# Side-chain edits at the interface of a minibinder and an ATP synthase subunit

The starting design was a helical minibinder of 89 residues that adopted no well-defined pose on its target, an ATP synthase F1 complex delta/epsilon subunit N-terminal domain-containing protein from the Patescibacteria group. All structures and outcomes reported here are predictions from a structural model and have not been verified by experiment.

Target sequence: MIETEKEKILQVRINKATEVVWEGEALSVSSRNAKGEFDILGMHSNFICLVRDDPIKIIQLDGTSNTYNFKQSVLFVNNNTVKIYSNIE

Starting binder sequence: SEIEILQQKIHEIAKKVKEKFENGEISEKLYEKVIIFLAKVLFIFNGESEEDVEIYLEGLSELEEDIIEEIKALLDLAQKILEERKKNQ

Modelled complex:
């Protein structure tokens, strides 16, 4: 059971310059890019996008929702890993 | 440190490219391509990514030549770092 649940769990890290703003496990990461709204769930295929002036919503394992507002973020998604880099400019 | 100097260079380039986009001098597509490239390079410099990085230099013709040369230098350095890590594994 643990491996199936592990495959559905995202490992998320949010960086601002060299500082880790937040790091943890999540059920989903959601936001909006130039093509529209998107949801990232576990076992997601590779995905890279730019998010500008839209909130990034993270739903944690206990169902708690956290929202992060950055001017600009690049999201790197690879399987169960989501790396978010904000304020690159 | 050397890493901090490289990180500062990445942010300077990102700022220059953002200004050109805001002034209407380059397309949004080119701007996004460059910002995503810079984020990938930054993750490589920080030791957080081992994925290859590429950017089509001839597609950057809307940028000033000094900016293109800085992008090329970052690309070359990032690729060199990745290659050396593979040899030492």
């Amino acid at each position: 059971m643990i491996e199936t649940e592990k495959e559905k769990i995202l490992q998320v890290r949010i960086n601002k310059a060299t500082e880790v703003v937040w790091e943890g496990e999540a059920l989903s990461v959601s936001s909006r890019n130039a093509k529209g709204e998107f949801d990232i769930l576990g076992m997601h295929s590779n995905f890279i996008c730019l998010v500008r002036d839209d909130p990034i919503k993270i739903i944690q394992l206990d169902g708690t929702s956290n929202t992060y507002n950055f001017k600009q973020s690049v999201l790197f998604v690879n399987n169960n890993t989501v790396k978010i880099y904000s304020n690159i400019e | 440190s050397e890493i901090e100097i490289l990180q500062q260079k990445i942010h300077e380039i990102a700022k220059k490219v953002k200004e050109k986009f805001e002034n209407g001098e380059i397309s949004e597509k080119l701007y996004e391509k460059v910002i995503i490239f810079l984020a990938k390079v930054l993750f490589i410099f920080n030791g957080e990514s081992e994925e290859d990085v590429e950017i089509y230099l001839e597609g950057l013709s809307e940028l000033e030549e000094d900016i293109i040369e800085e992008i090329k230098a970052l690309l070359d350095l990032a690729q060199k770092i990745l290659e050396e890590r593979k040899k030492n594994q």

Each variant was made from, and compared with, the best design so far, termed the parent. All edits were to the binder.

## The binder's loop and central helix

D52Q replaced a loop aspartate whose contacts could not be assigned in the unsettled starting complex. The variant ranked higher and became the parent. Gln52 only grazed target Asn78, too little to explain the gain, although removing a negative charge may have helped.

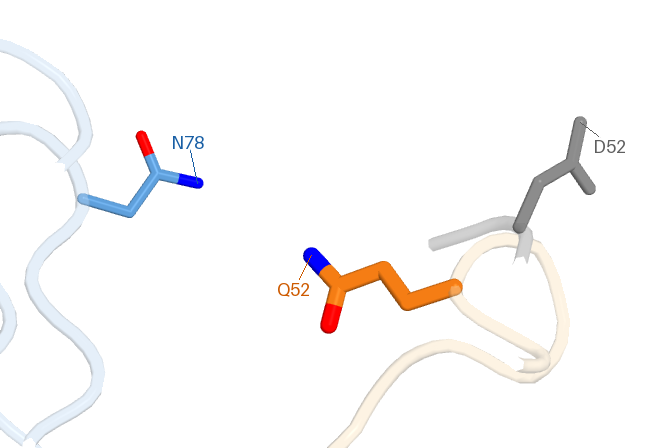
D52Q near target Asn78, with the old side chain in gray, the new one in orange and target residues in blue. These views use one predicted model apiece and draw its polar contacts as dashes; the description keeps to bonds found in a majority of the models.

L42K put a charge on helix 2, where Leu42 had packed against target Ala17 and Tyr85. Predicted affinity fell, and the edit was dropped. The binder no longer docked reliably, probably because lysine's charged tip was poorly accommodated between a methyl group and an aromatic ring.

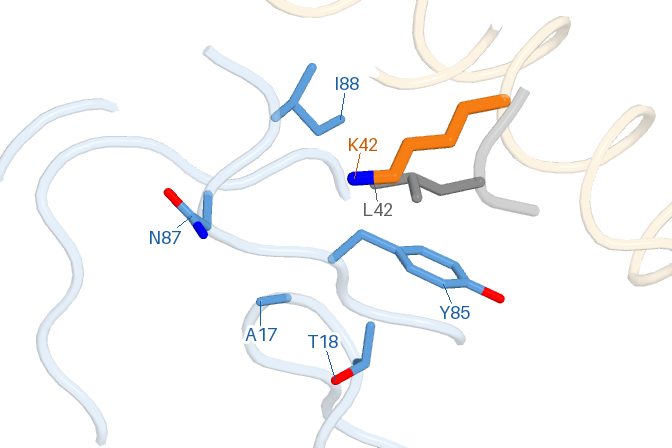
L42K with target Ala17, Thr18, Tyr85, Asn87 and Ile88.

A14R/E32L changed Ala14 of helix 1, which lay against target Ile88 and Glu89, and Glu32 of helix 2, which rested on target Leu50. The pair ranked far worse. No dependable pose remained. Arginine may have been too large for the alanine's space, but the two effects could not be separated.

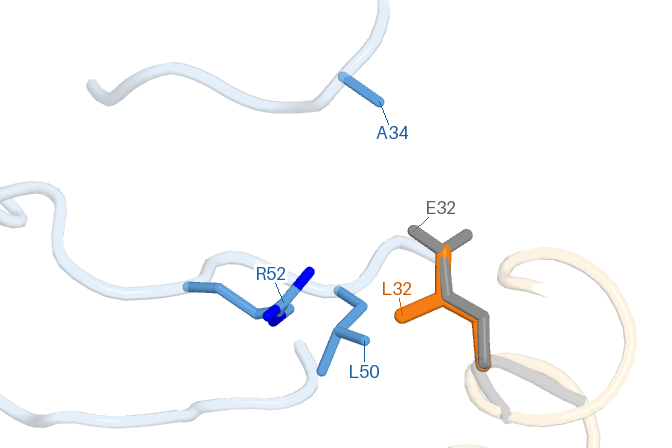
E32L, superimposed on the parent's pose, with target Ala34, Leu50 and Arg52.

In Y31H/G47W, the outgoing Tyr31 of helix 2 had packed on and hydrogen-bonded to target Gln72, whereas Gly47 in the loop had no persistent partner. This variant was far inferior by the score, and its placement became uncertain. Histidine's shorter reach or the loss of a flexible glycine could have been responsible.

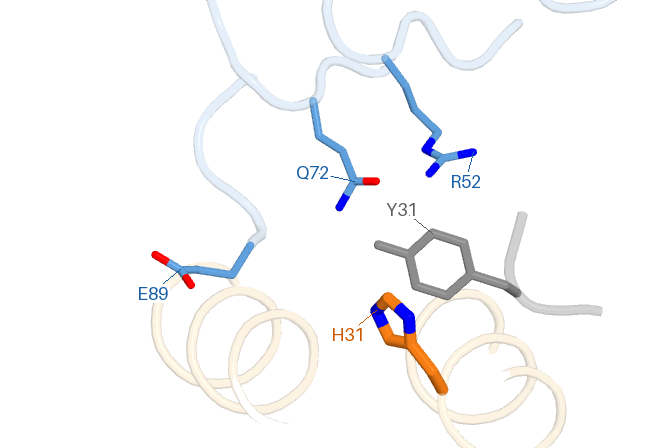
Y31H, overlaid on the parent's pose, with target Arg52, Gln72 and Glu89.

K40I/F43M altered two helix 2 residues that touched target Phe76, with Phe43 also reaching target Lys83 and Tyr85. Predicted affinity rose sharply, and the variant became the parent. Both new residues packed on Phe76, and Met43 retained Tyr85. Binder Gln7, Phe45 and Asn46 gained contacts with target Ala17, Thr18 and Tyr85, respectively, while binder His11, Ala14 and Tyr31 each lost one. An uncharged, more pliable surface may have seated the helix better, though neither edit was tested alone.

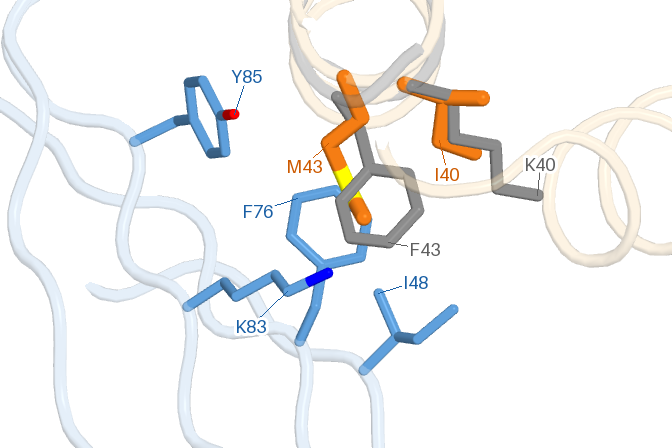
K40I/F43M with target Ile48, Phe76, Lys83 and Tyr85.

L42P/E48R removed Leu42 from target Ala17 and Tyr85, and reversed the charge of loop residue Glu48, which had formed salt bridges with target Arg13 and Lys83 and a hydrogen bond with Tyr85. The combination was predicted to impair binding severely, and it yielded no settled complex. Both edits were suspect, since proline disrupts helices and arginine would face two positive side chains.

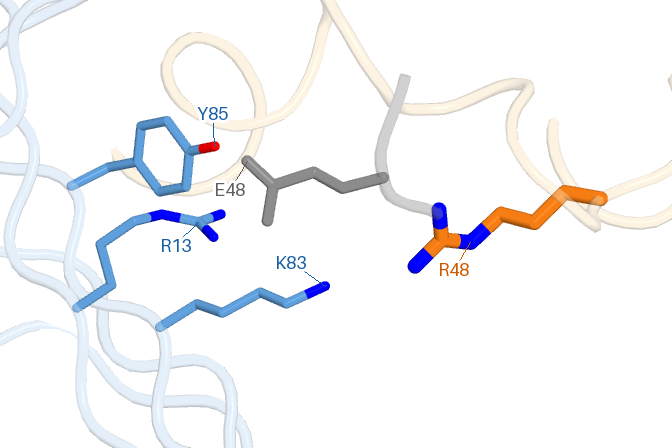
E48R, placed on the parent's pose, with target Arg13, Lys83 and Tyr85.

I36M lengthened a helix 2 side chain that sat on target Ile48 and Val74. The ranking was essentially unchanged, so the parent was retained. Met36 additionally reached target Cys49 and Leu50, and binder Tyr56 met target Ile48. Either nonpolar residue apparently served this patch, and the extra contacts brought no advantage.

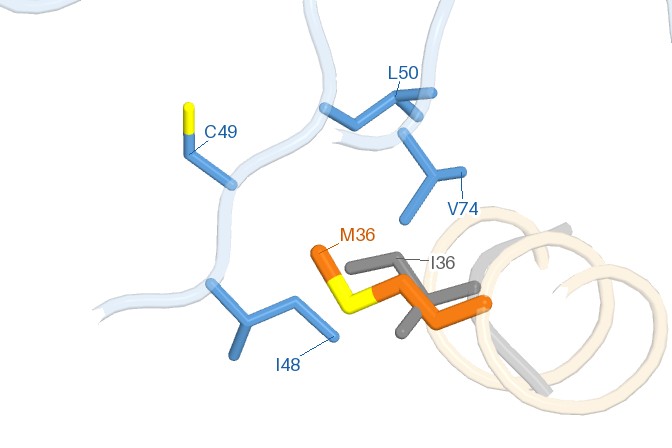
I36M with target Ile48, Cys49, Leu50 and Val74.

## The ends of helix 2 and the adjoining loop

At the far end of helix 2, N46F replaced an asparagine that hydrogen-bonded to target Tyr85. Predicted affinity held level, and the edit was not kept. Phe46 packed on target Thr18 and Tyr85, which may have compensated for the lost bond.

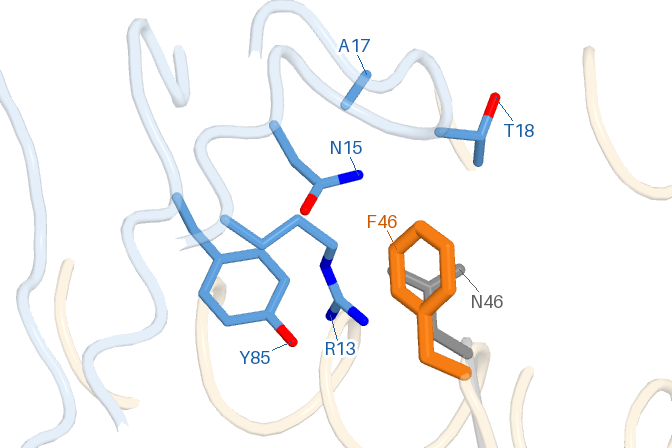
N46F with target Arg13, Asn15, Ala17, Thr18 and Tyr85.

E32A truncated the glutamate resting on target Leu50. The variant ranked alongside the parent and did not replace it. Ala32 still touched Leu50, while binder His11 picked up target Glu89 and binder Ile35 picked up target Ile88. The carboxylate at position 32 therefore seemed dispensable.

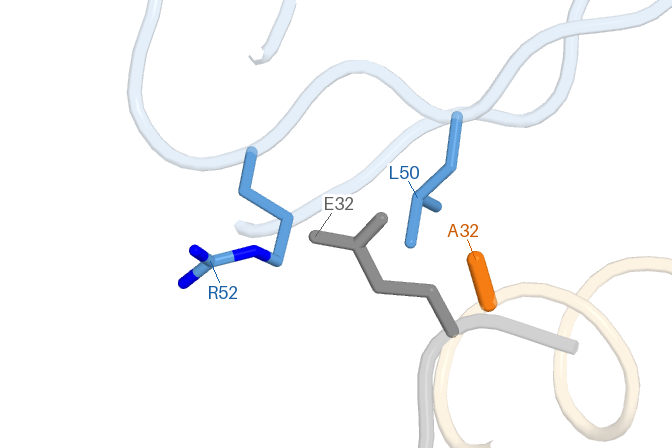
E32A with target Leu50 and Arg52.

F45D exchanged the helix 2 ring lying on target Thr18 for a short acid. It ranked lower. Asp45 scarcely reached Thr18, binder Gln7 and Leu38 lost their packing on target Ala17 and Ile88, and binder Glu48 lost its bond to target Tyr85. The charge, or aspartate's poor fit to a helix, may have unsettled the neighbourhood.

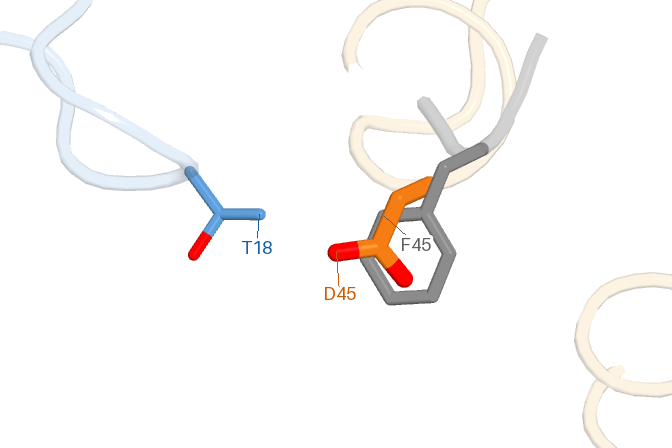
F45D beside target Thr18.

F45L substituted an aliphatic side chain for the same ring on target Thr18. By the score it was equivalent to the parent, which stayed in place. Leu45 made no lasting target contact, and binder Glu48 lost its salt bridge to target Lys83. The aspartate's penalty thus probably arose from its own chemistry more than from losing Thr18.

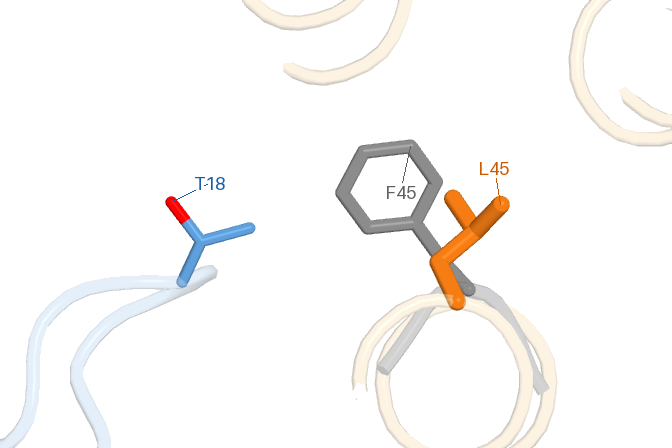
F45L beside target Thr18.

E48Q neutralized the loop glutamate that engaged target Arg13, Lys83 and Tyr85, while preserving its size. Predicted affinity fell steeply. Gln48 still hydrogen-bonded to Arg13 and made a backbone hydrogen bond with Lys83, but the salt bridges and the Tyr85 bond vanished and the binder shifted. Neutral hydrogen bonds appeared unable to replace the charge.

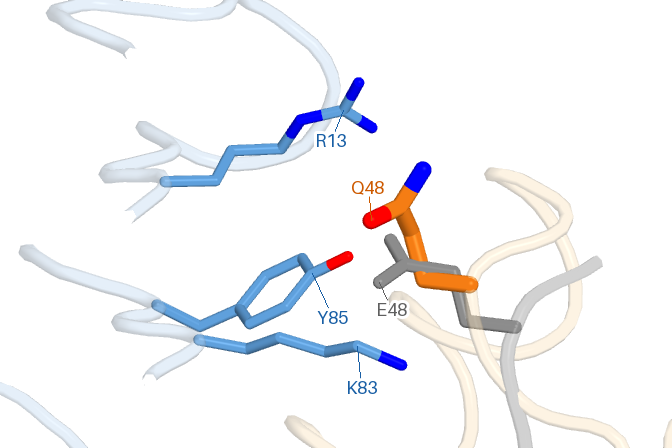
E48Q with target Arg13, Lys83 and Tyr85.

Q7D/N46Y changed Gln7 of helix 1, which packed on target Ala17, together with Asn46, the partner of target Tyr85. The variant ranked far lower. Asp7 only brushed Ala17, and Tyr46 lay on target Thr18 without bonding to Tyr85. Binder Leu38, Leu42 and Phe45 lost packing contacts, although new hydrogen bonds formed elsewhere. The earlier tolerance of Phe46 cast suspicion on Asp7, but tyrosine's hydroxyl could also have interfered.

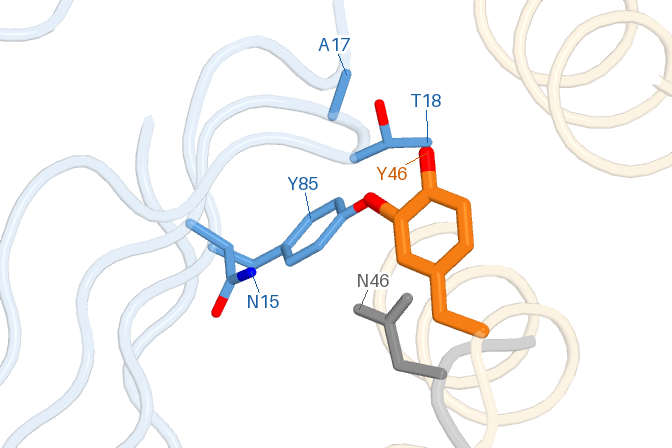
N46Y with target Asn15, Ala17, Thr18 and Tyr85.

E28D/I40Q shortened Glu28 of helix 2, which formed a salt bridge with target Arg52, and made Ile40, on target Phe76, polar. Predicted binding was about the same, and neither edit was adopted. Asp28 was left at the margin of Arg52, while Gln40 maintained the Phe76 contact. Unless the edits offset each other, neither that salt bridge nor a strictly hydrophobic residue 40 was essential.

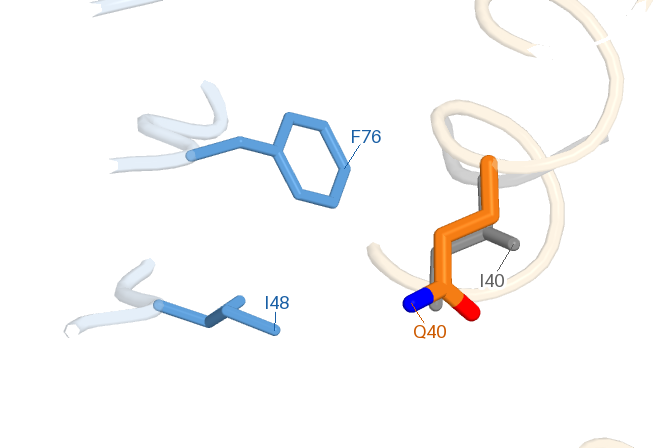
I40Q with target Ile48 and Phe76.

## The two helices and loop across the target face

A14V enlarged the helix 1 alanine that packed against target Glu89. The edit was predicted to improve binding greatly and was carried forward. Val14 kept that contact, binder His11 gained packing and a hydrogen bond to the Glu89 backbone, and binder Tyr31 regained its bond to target Gln72. The salt bridges from binder Lys18 to Glu89 and from binder Glu48 to target Lys83 were lost, as was binder Leu38's contact with target Ile88. A modest increase in nonpolar bulk probably gave a closer fit at the target's C-terminus.

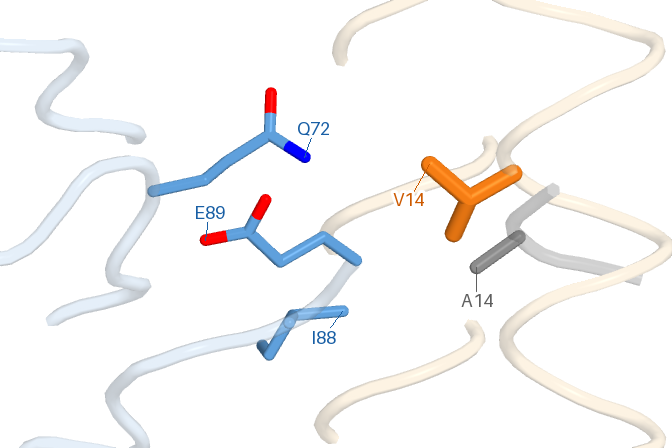
A14V with target Gln72, Ile88 and Glu89.

I35P/F45H replaced Ile35, set in helix 2 against target Leu50, Gln72 and Ile88, and Phe45, on target Thr18. The result was far inferior by the score. The pose moved, Pro35 lost Ile88, His45 found no stable partner, and binder Gln7 and His11 disengaged from target Ala17 and Glu89. Distortion of the helix by proline was a plausible cause, although the histidine may have contributed.

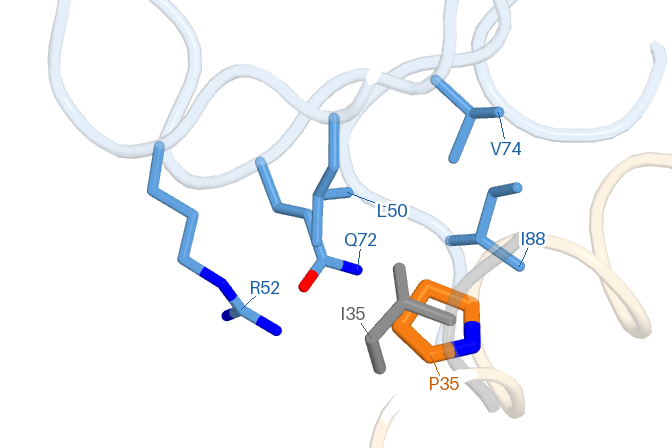
I35P with target Leu50, Arg52, Gln72, Val74 and Ile88.

E48A removed the carboxylate that, in this parent, paired with target Arg13 and hydrogen-bonded to target Tyr85. It ranked far worse. The binder lost its defined pose, which, together with the glutamine result, suggested that this negative charge anchored the loop.

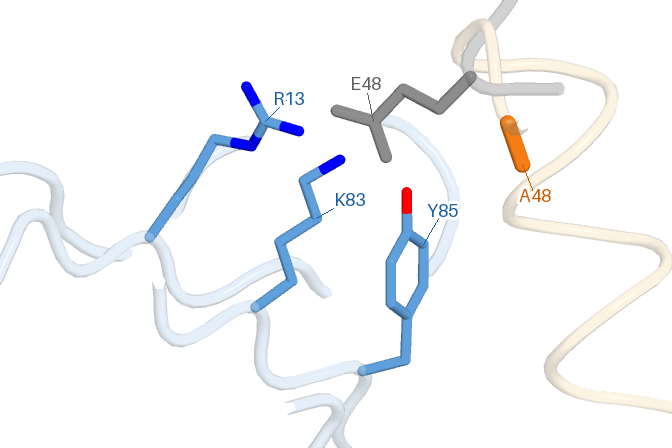
E48A, superimposed on the parent's pose, with target Arg13, Lys83 and Tyr85.

F21N/E32P changed Phe21 of helix 1, in marginal contact with target Arg52, and Glu32, on target Leu50. Predicted affinity fell substantially. Asn21 had no regular partner, Pro32 still touched Leu50, and binder Asn46 lost its bond to target Tyr85. These small contact changes did not explain the loss; strain from proline or weaker packing within the binder may have been involved.

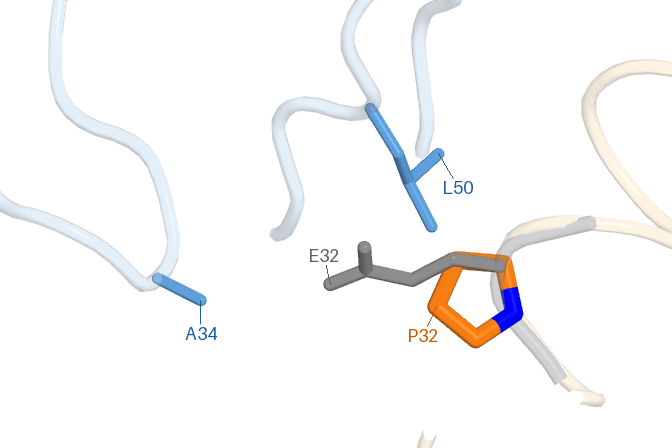
E32P with target Ala34 and Leu50.

## The final complex

The best design carried A14V/K40I/F43M/D52Q. It ranked far higher than the starting design and had a confidently predicted interface.

Final binder sequence: SEIEILQQKIHEIVKKVKEKFENGEISEKLYEKVIIFLAIVLMIFNGESEEQVEIYLEGLSELEEDIIEEIKALLDLAQKILEERKKNQ

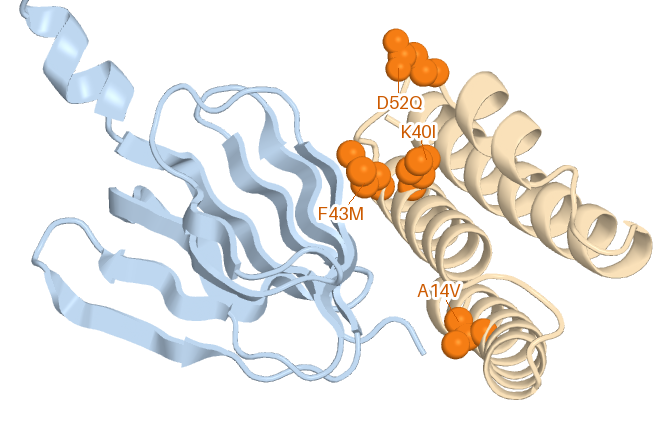
The final complex, with the target in pale blue, the binder in pale orange and the side chains that differ from the start as orange spheres.

## What the target wants from a binder

The predictions favored a largely nonpolar helix laid across the target's strands. Binder Ile35 and Ile36 covered target Leu50, Ile88, Ile48 and Val74, while binder Ala39, Ile40 and Met43 covered target Phe76, and binder Leu42 met target Ala17 and Tyr85. Isoleucine at 40 and methionine at 43 were favored as a pair, and position 36 accepted either residue.

On the flanks, the clearest requirement was a negative charge at binder position 48, supplied by glutamate facing target Arg13 and Tyr85; its salt bridge to target Lys83 appeared optional. Valine was preferred to alanine at position 14, beside target Glu89, and glutamine to aspartate at position 52. Binder His11 and Tyr31 added hydrogen bonds to target Glu89 and Gln72, though neither was tested alone. Alanine at 32, leucine at 45 and phenylalanine at 46 were tolerated without benefit.

The predictions argued against removing the charge at 48 and against placing lysine at 42 or aspartate at 45. Every variant with a proline in helix 2 also ranked far lower, although each carried a second edit.